# Nanobody variants against a Catenibacterium DUF1828 protein

The target was a DUF1828 domain-containing protein from Catenibacterium.

Target sequence: MLNYQKLLMPYKNFKGEHMIVYAFVHNRSYKLSDQASTITNLIDTYQLDADKKEKISAICYMHDARIRQNEIVMNIDDDELYIKLNEFGKMLVEIENIFTQESAYSQ

Starting nanobody, numbered sequentially along the chain: QLQLVESGGGLVQAGGSMRLSCAASRNVDFSFDGWHRQAPGKQRELVAKINDGTLNYADSVKGRFTISRDNTKNTVYLQMNSLKVEDTAVYYCAAVPRATPTLYWGQGTQVTVSS

A model of the two together, with the target as the first chain:
Amino acid sequence: MLNYQKLLMPYKNFKGEHMIVYAFVHNRSYKLSDQASTITNLIDTYQLDADKKEKISAICYMHDARIRQNEIVMNIDDDELYIKLNEFGKMLVEIENIFTQESAYSQ
Amino acid sequence: QLQLVESGGGLVQAGGSMRLSCAASRNVDFSFDGWHRQAPGKQRELVAKINDGTLNYADSVKGRFTISRDNTKNTVYLQMNSLKVEDTAVYYCAAVPRATPTLYWGQGTQVTVSS
């Protein structure tokens, strides 16, 4: 049985919609997840090539997050939730910026 | 093009101190600086990081290790105090430029803590 909270973030995705983060509780810890929405939404509009995959991996690494089958997750302790939730949202914006701010210049 | 070079590793007795340095080959604005370590037979783990000014440490090193950056020397440091045998590992620096989020790694420096 998975208990989770669906959290509406103060950050908007590239479509102008509020980002949604899911917080799953595991005893004394949390798993934050985007349920694969970030990358899935991006590949509807943009091409996901090896260079972009490398950049996504670098950003996830910077924030102690992992990526698995397009799902972006972060495991945290319960006393970090508020701070890490904000960090998770900012990380998703950074990932989107790889695509939305990578005009012809960054090729 | 961009290279990270660690220095400062070596042999030290338990309870001792050591400072590692990571110098970048160019003066770059980094959004991320980190130190990782890998002990024999274990996976590489984060030790300390600076992410856009925010500092974080692994629980095993909190209060003993300090990460810092000197922009005038284009160098990030890891000050390691009260060293334990369990701190024995190869230490790697990592960095990500703000303008181009690509992860760069140094080649590593050995830290050996003897009892």
């Amino acid at each position: 049985m998975l208990n989770y909270q669906k959290l509406l973030m103060p950050y908007k995705n590239f479509k102008g919609e509020h980002m949604i983060v899911y917080a799953f509780v595991h005893n004394r810890s949390y798993k934050l997840s985007d349920q694969a929405s970030t990358i899935t939404n991006l590949i509807d509009t943009y091409q996901l090539d090896a260079d972009k995959k490398e950049k996504i991996s670098a950003i996830c690494y910077m924030h102690d997050a992992r990526i698995r089958q397009n799902e972006i997750v972060m495991n945290i302790d319960d006393d970090e939730l508020y701070i890490k939730l904000n960090e998770f949202g900012k990380m998703l914006v950074e990932i989107e910026n790889i695509f939305t701010q990578e005009s012809a210049y960054s090729q | 093009q961009l290279q990270l070079v660690e220095s400062g590793g070596g042999l030290v007795q338990a309870g001792g101190s050591m400072r590692l340095s990571c110098a970048a080959s160019r003066n770059v604005d980094f959004s991320f600086d980190g130190w990782h370590r890998q002990a024999p037979g274990k996976q590489r783990e984060l030790v300390a990081k600076i992410n856009d000014g925010t500092l974080n440490y692994a629980d095993s090193v909190k209060g003993r290790f300090t990460i810092s950056r000197d922009n005038t020397k284009n160098t990030v440091y890891l000050q390691m105090n009260s060293l334990k045998v369990e701190d024995t590992a190869v230490y790697y620096c990592a960095a990500v430029p703000r303008a181009t989020p690509t992860l760069y790694w140094g080649q590593g420096t050995q830290v050996t803590v003897s009892s």

All structures and outcomes here came from computational prediction, and none was measured in a laboratory.

## Trial 1: F32R

The change F32R, in the nanobody's CDR1, was predicted to diminish binding. F32 had rested against target Y61 and M62, and the variant could not be placed reliably. A charged side chain probably suited this largely nonpolar patch poorly.

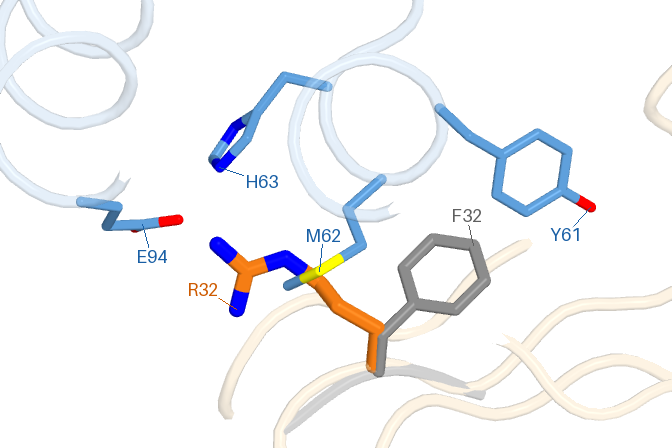
F32R overlaid on the parent pose near target Y61 and M62, with the old side chain gray, the new one orange and target residues blue. Each close-up shows one of several predicted models, with close polar atoms joined by dashes; a bond that most other predictions lack is treated as absent in the text.

## Trial 2: P101E

P101E, in CDR3, gave a predicted loss. The proline had lain against target K55 and I59, but no dependable binding arrangement emerged with glutamate. Although a carboxylate can pair with lysine, placing it beside isoleucine may have cost more than it returned.

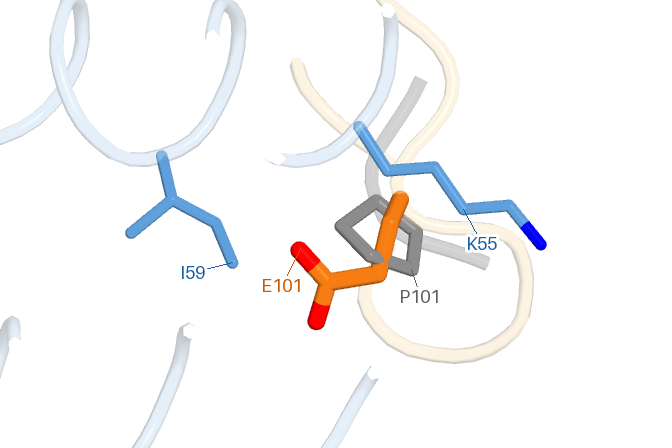
P101E overlaid on the parent pose beside target K55 and I59.

## Trial 3: P101L

P101L was predicted to boost binding and entered the parent sequence. Leucine met the same target residues as proline, K55 and I59, while binder L103 lost contact with target A58. The longer hydrocarbon side chain may have fitted better against the isoleucine and the lysine's nonpolar stem.

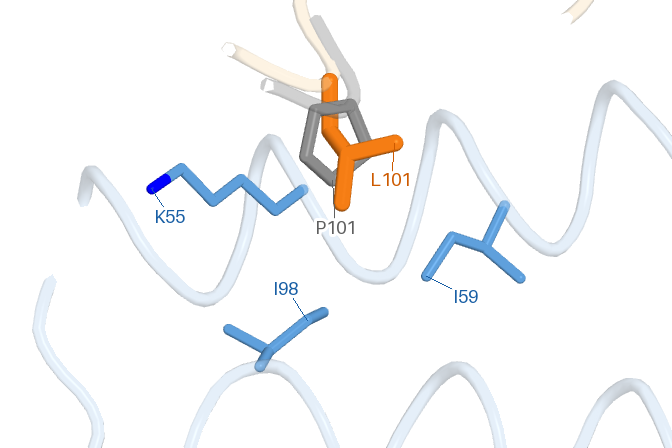
P101L with target K55, I59 and I98.

## Trial 4: S31R and N51M

Together, S31R in CDR1 and N51M in CDR2 produced a predicted gain, and both were carried forward. Where serine had only grazed target M62, R31 lay against it and formed a salt bridge with target E94. Position 51 gave up a hydrogen bond to the M62 backbone, and the methionine settled against target M62 and H63. This trial alone could not divide the credit.

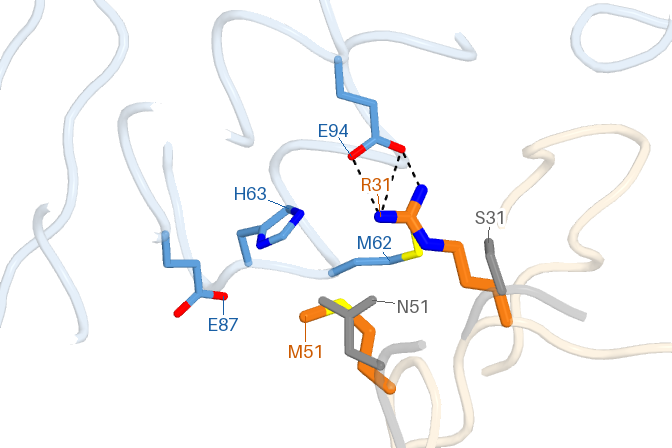
S31R and N51M among target M62, H63, E87 and E94.

## Trial 5: V96Q and A99L

Predicted affinity was far lower with the CDR3 changes V96Q and A99L. V96 had contacted target M62, whereas A99 had only brushed target Y105. The variant had no trustworthy pose. A polar amide beside M62 was a plausible cause, although the leucine could also have contributed.

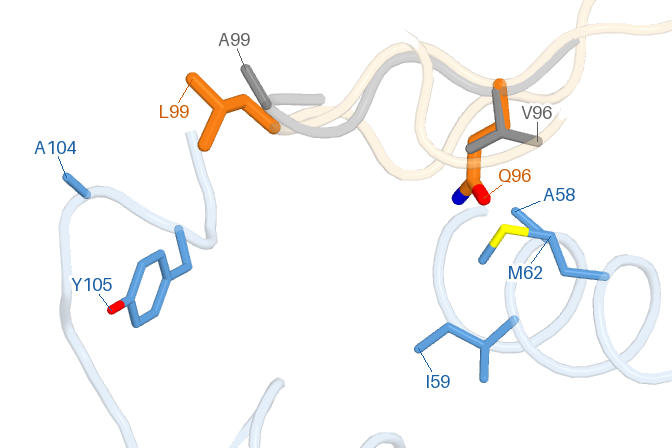
V96Q and A99L overlaid on the parent pose near target A58, M62 and Y105.

## Trial 6: M51L and L103Q

Combining M51L with L103Q in CDR3 was predicted to be neutral, so the parent sequence stayed as it was. L51 preserved the contacts with target M62 and H63. Q103 remained against target Y61, adding contact with A58 and a hydrogen bond to S57, and binder V96 also reached Y61. The cost of removing water from glutamine may have offset these additions.

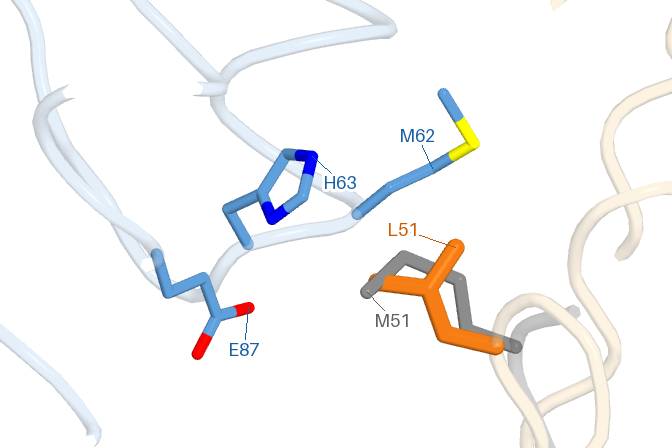
M51L beside target M62, H63 and E87.

## Trial 7: R31P and F32Y

A large predicted loss followed from R31P with F32Y. Both positions still touched target M62, but the salt bridge to target E94 disappeared. Proline may also have constrained CDR1, and the tyrosine hydroxyl may have been hard to accommodate. These effects were not separated.

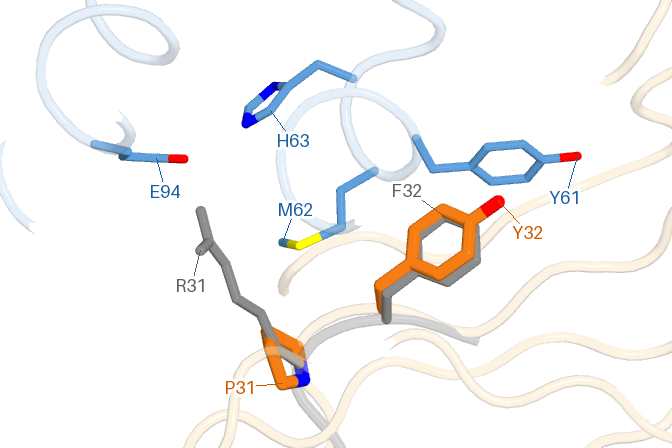
R31P and F32Y with target Y61, M62 and E94.

## Trial 8: R31M and F32I

The pair R31M and F32I was predicted to be strongly deleterious. Both original residues had contacted target M62, with R31 also pairing with target E94, and the variant could not be positioned with confidence. Hydrophobicity alone apparently did not replace the charge and the aromatic ring.

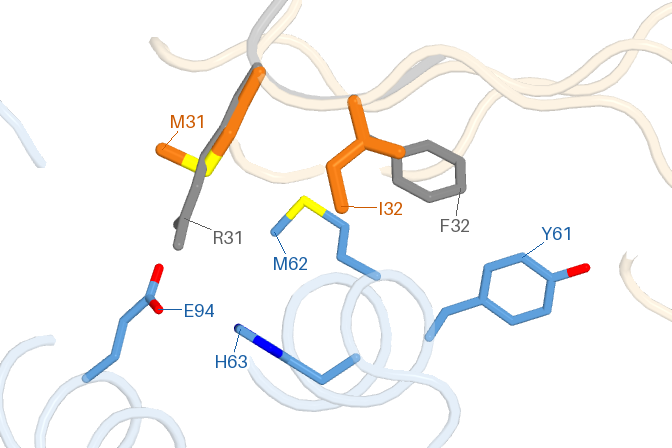
R31M and F32I overlaid on the parent pose near target Y61, M62 and E94.

## Trial 9: V96W

V96W was predicted to diminish binding sharply. Valine had sat against target M62, and no reliable complex was obtained with tryptophan. Since both side chains are hydrophobic, the likelier problem was too little room for the indole ring.

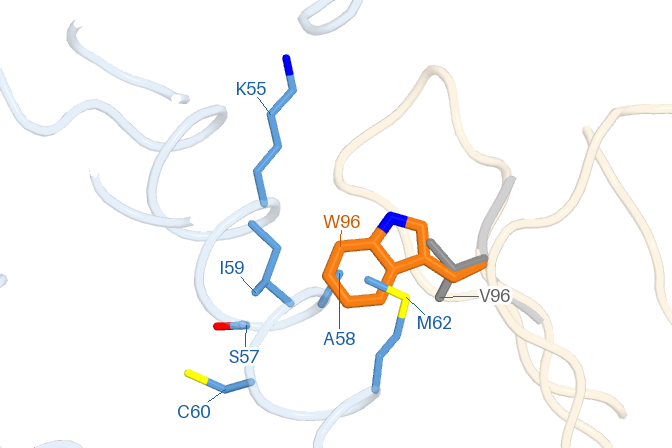
V96W overlaid on the parent pose near target A58, I59 and M62.

## Trial 10: A99E and L101T

With A99E and L101T, predicted affinity was essentially unchanged, and neither was kept. Position 99 went from skimming target Y105 to having no consistent partner. T101 maintained the contacts with target K55 and I59, suggesting that a smaller branched side chain could serve there, at least in this combination.

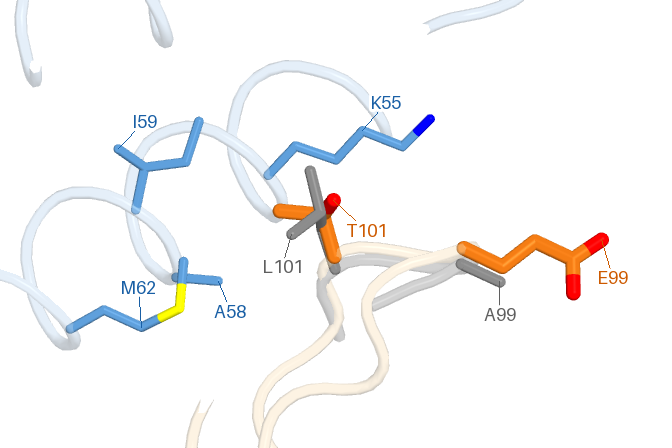
A99E and L101T with target K55, A58, I59 and M62.

## Trial 11: T102K

The CDR3 change T102K was predicted to be beneficial and joined the parent sequence. Threonine and lysine both made only marginal contact with target E54, so direct contacts did not explain the gain. Longer-range attraction to that acidic residue was one possibility.

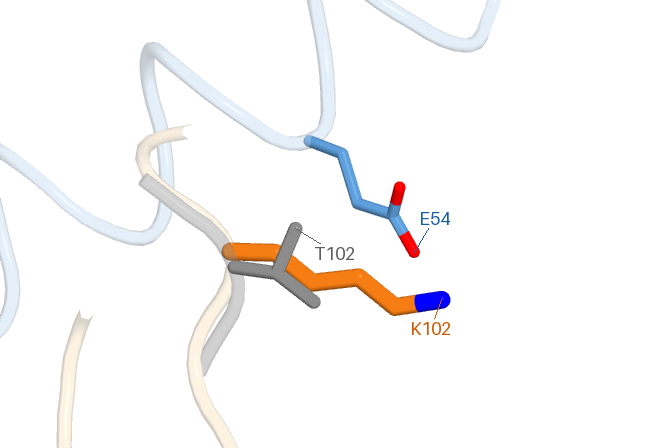
T102K beside target E54.

## Trial 12: M51Y

Predicted affinity was lower with M51Y. Tyrosine retained the contacts with target M62 and H63 and even added a hydrogen bond to H63, leaving the loss without an obvious cause. A rigid ring may have fitted less comfortably than methionine or leucine.

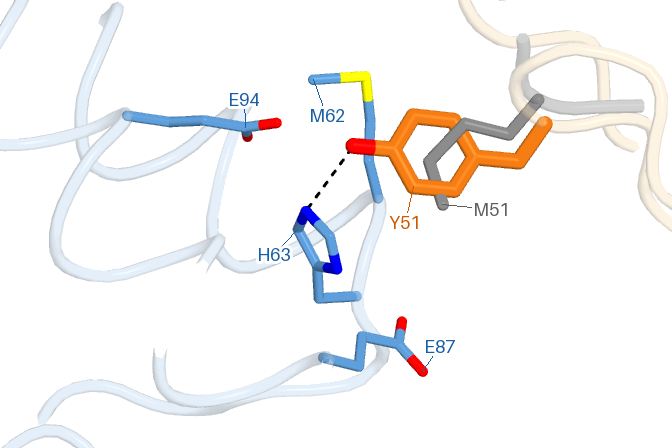
M51Y among target M62, H63, E87 and E94.

## Trial 13: R31H

R31H brought a predicted loss. Histidine stayed against target M62 but made no salt bridge with target E94, and binder L101 lost contact with target I59. Being shorter and mostly uncharged, histidine probably could not reproduce arginine's interaction with the glutamate.

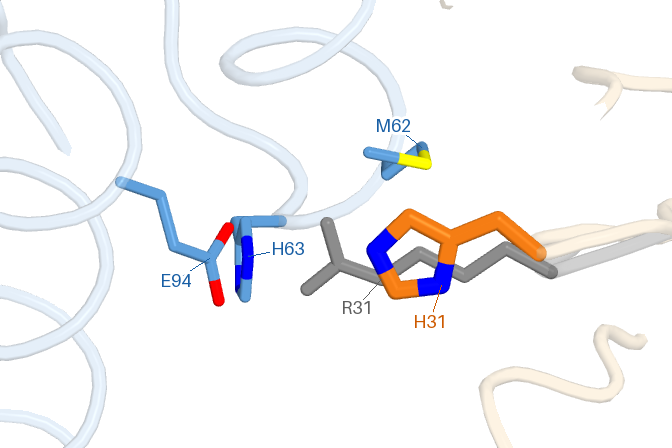
R31H with target M62, H63 and E94.

## Trial 14: R31S

R31S, a return to the starting residue, was predicted to diminish binding. The salt bridge to target E94 vanished, and serine scarcely reached target M62. Because binder M51 remained in place, this trial showed that arginine made its own contribution to predicted affinity.

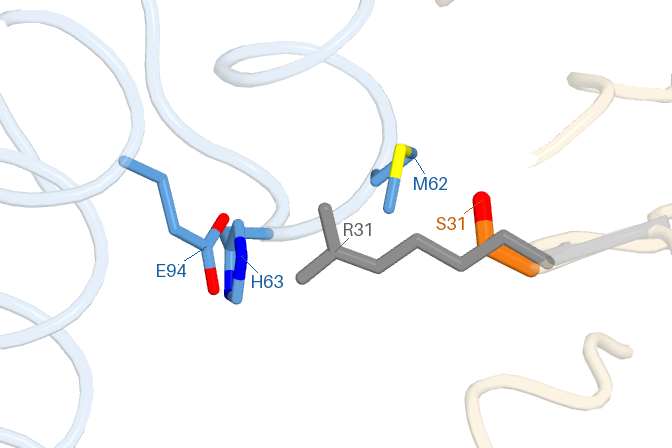
R31S with target M62, H63 and E94.

## Trial 15: K49F and K102N

K49F in CDR2, combined with K102N, gave a large predicted loss. K49 had formed a hydrogen bond to the target M62 backbone and a salt bridge with target D64, while K102 had hardly touched target E54. The variant's placement was uncertain. Phenylalanine could supply neither K49 interaction, making it the likelier cause, but neither change was tested alone.

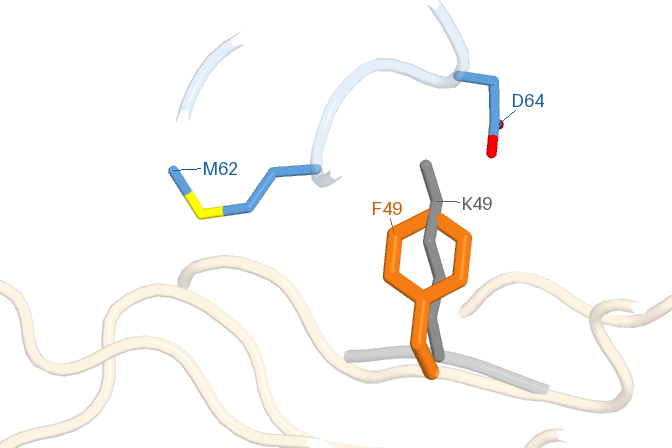
K49F overlaid on the parent pose beside target M62 and D64.

## Trial 16: L101H

L101H was predicted to be deleterious. In the model of the current parent sequence, leucine touched target K55, I59 and Y105, whereas histidine kept only the first two. Its polar ring probably matched this surface less well than an aliphatic side chain.

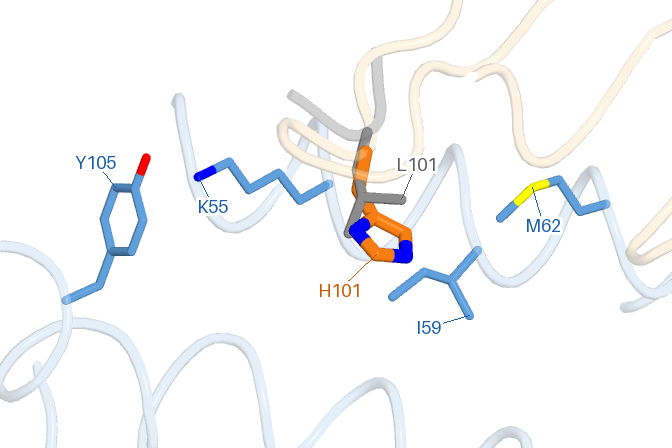
L101H among target K55, I59, M62 and Y105.

## Trial 17: K102D

K102D lowered predicted affinity. In place of lysine's glancing contact with target E54, aspartate formed a salt bridge with target K55, and binder T100 gained a backbone hydrogen bond to the same residue. However, D102 also sat close to target D51 and E54, and repulsion from these acids probably outweighed the new bonds.

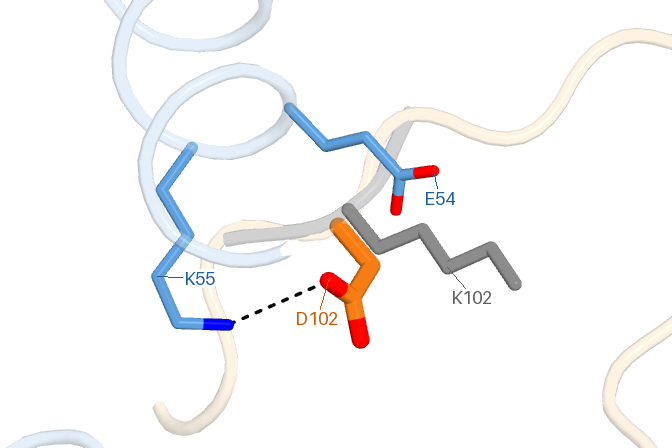
K102D beside target E54 and K55.

## The resulting design and the target's preferences

The best design overall carried S31R, N51M, P101L and T102K: QLQLVESGGGLVQAGGSMRLSCAASRNVDFRFDGWHRQAPGKQRELVAKIMDGTLNYADSVKGRFTISRDNTKNTVYLQMNSLKVEDTAVYYCAAVPRATLKLYWGQGTQVTVSS

Its predicted affinity was far higher than that of the starting nanobody, and its interface was modelled with moderate confidence.

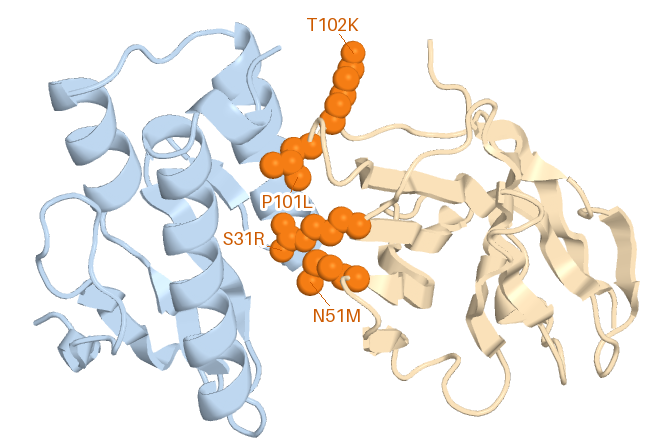
The whole final complex, with the target pale blue, the binder pale orange and side chains that differ from the start as orange spheres.

The predictions favored a binder that surrounded target Y61 and M62 with mostly nonpolar side chains. Binder F32 touched both, M51 and V96 lay against M62, and L103 and the framework residues H36 and W105 met Y61, with H36 adding a hydrogen bond. The preferred choices were phenylalanine at 32, a compact hydrophobic residue at 96 and a flexible aliphatic one at 51. At 101, leucine suited target K55, I59 and Y105, although threonine was tolerated in a paired change. H36 and W105 were never varied, so their importance rested on modelled contacts alone.

Around this center, the predictions favored positive charges facing the target's acids: R31 toward E94, K49 toward D64 and, more loosely, K102 toward E54. They disfavored shortening R31, placing arginine at 32, introducing bulky rings at 51 or 96, and putting glutamate or histidine at 101 or aspartate at 102. An added hydrogen bond or salt bridge did not by itself raise predicted affinity, so each side chain's size and charge had to be judged against all of its target neighbors.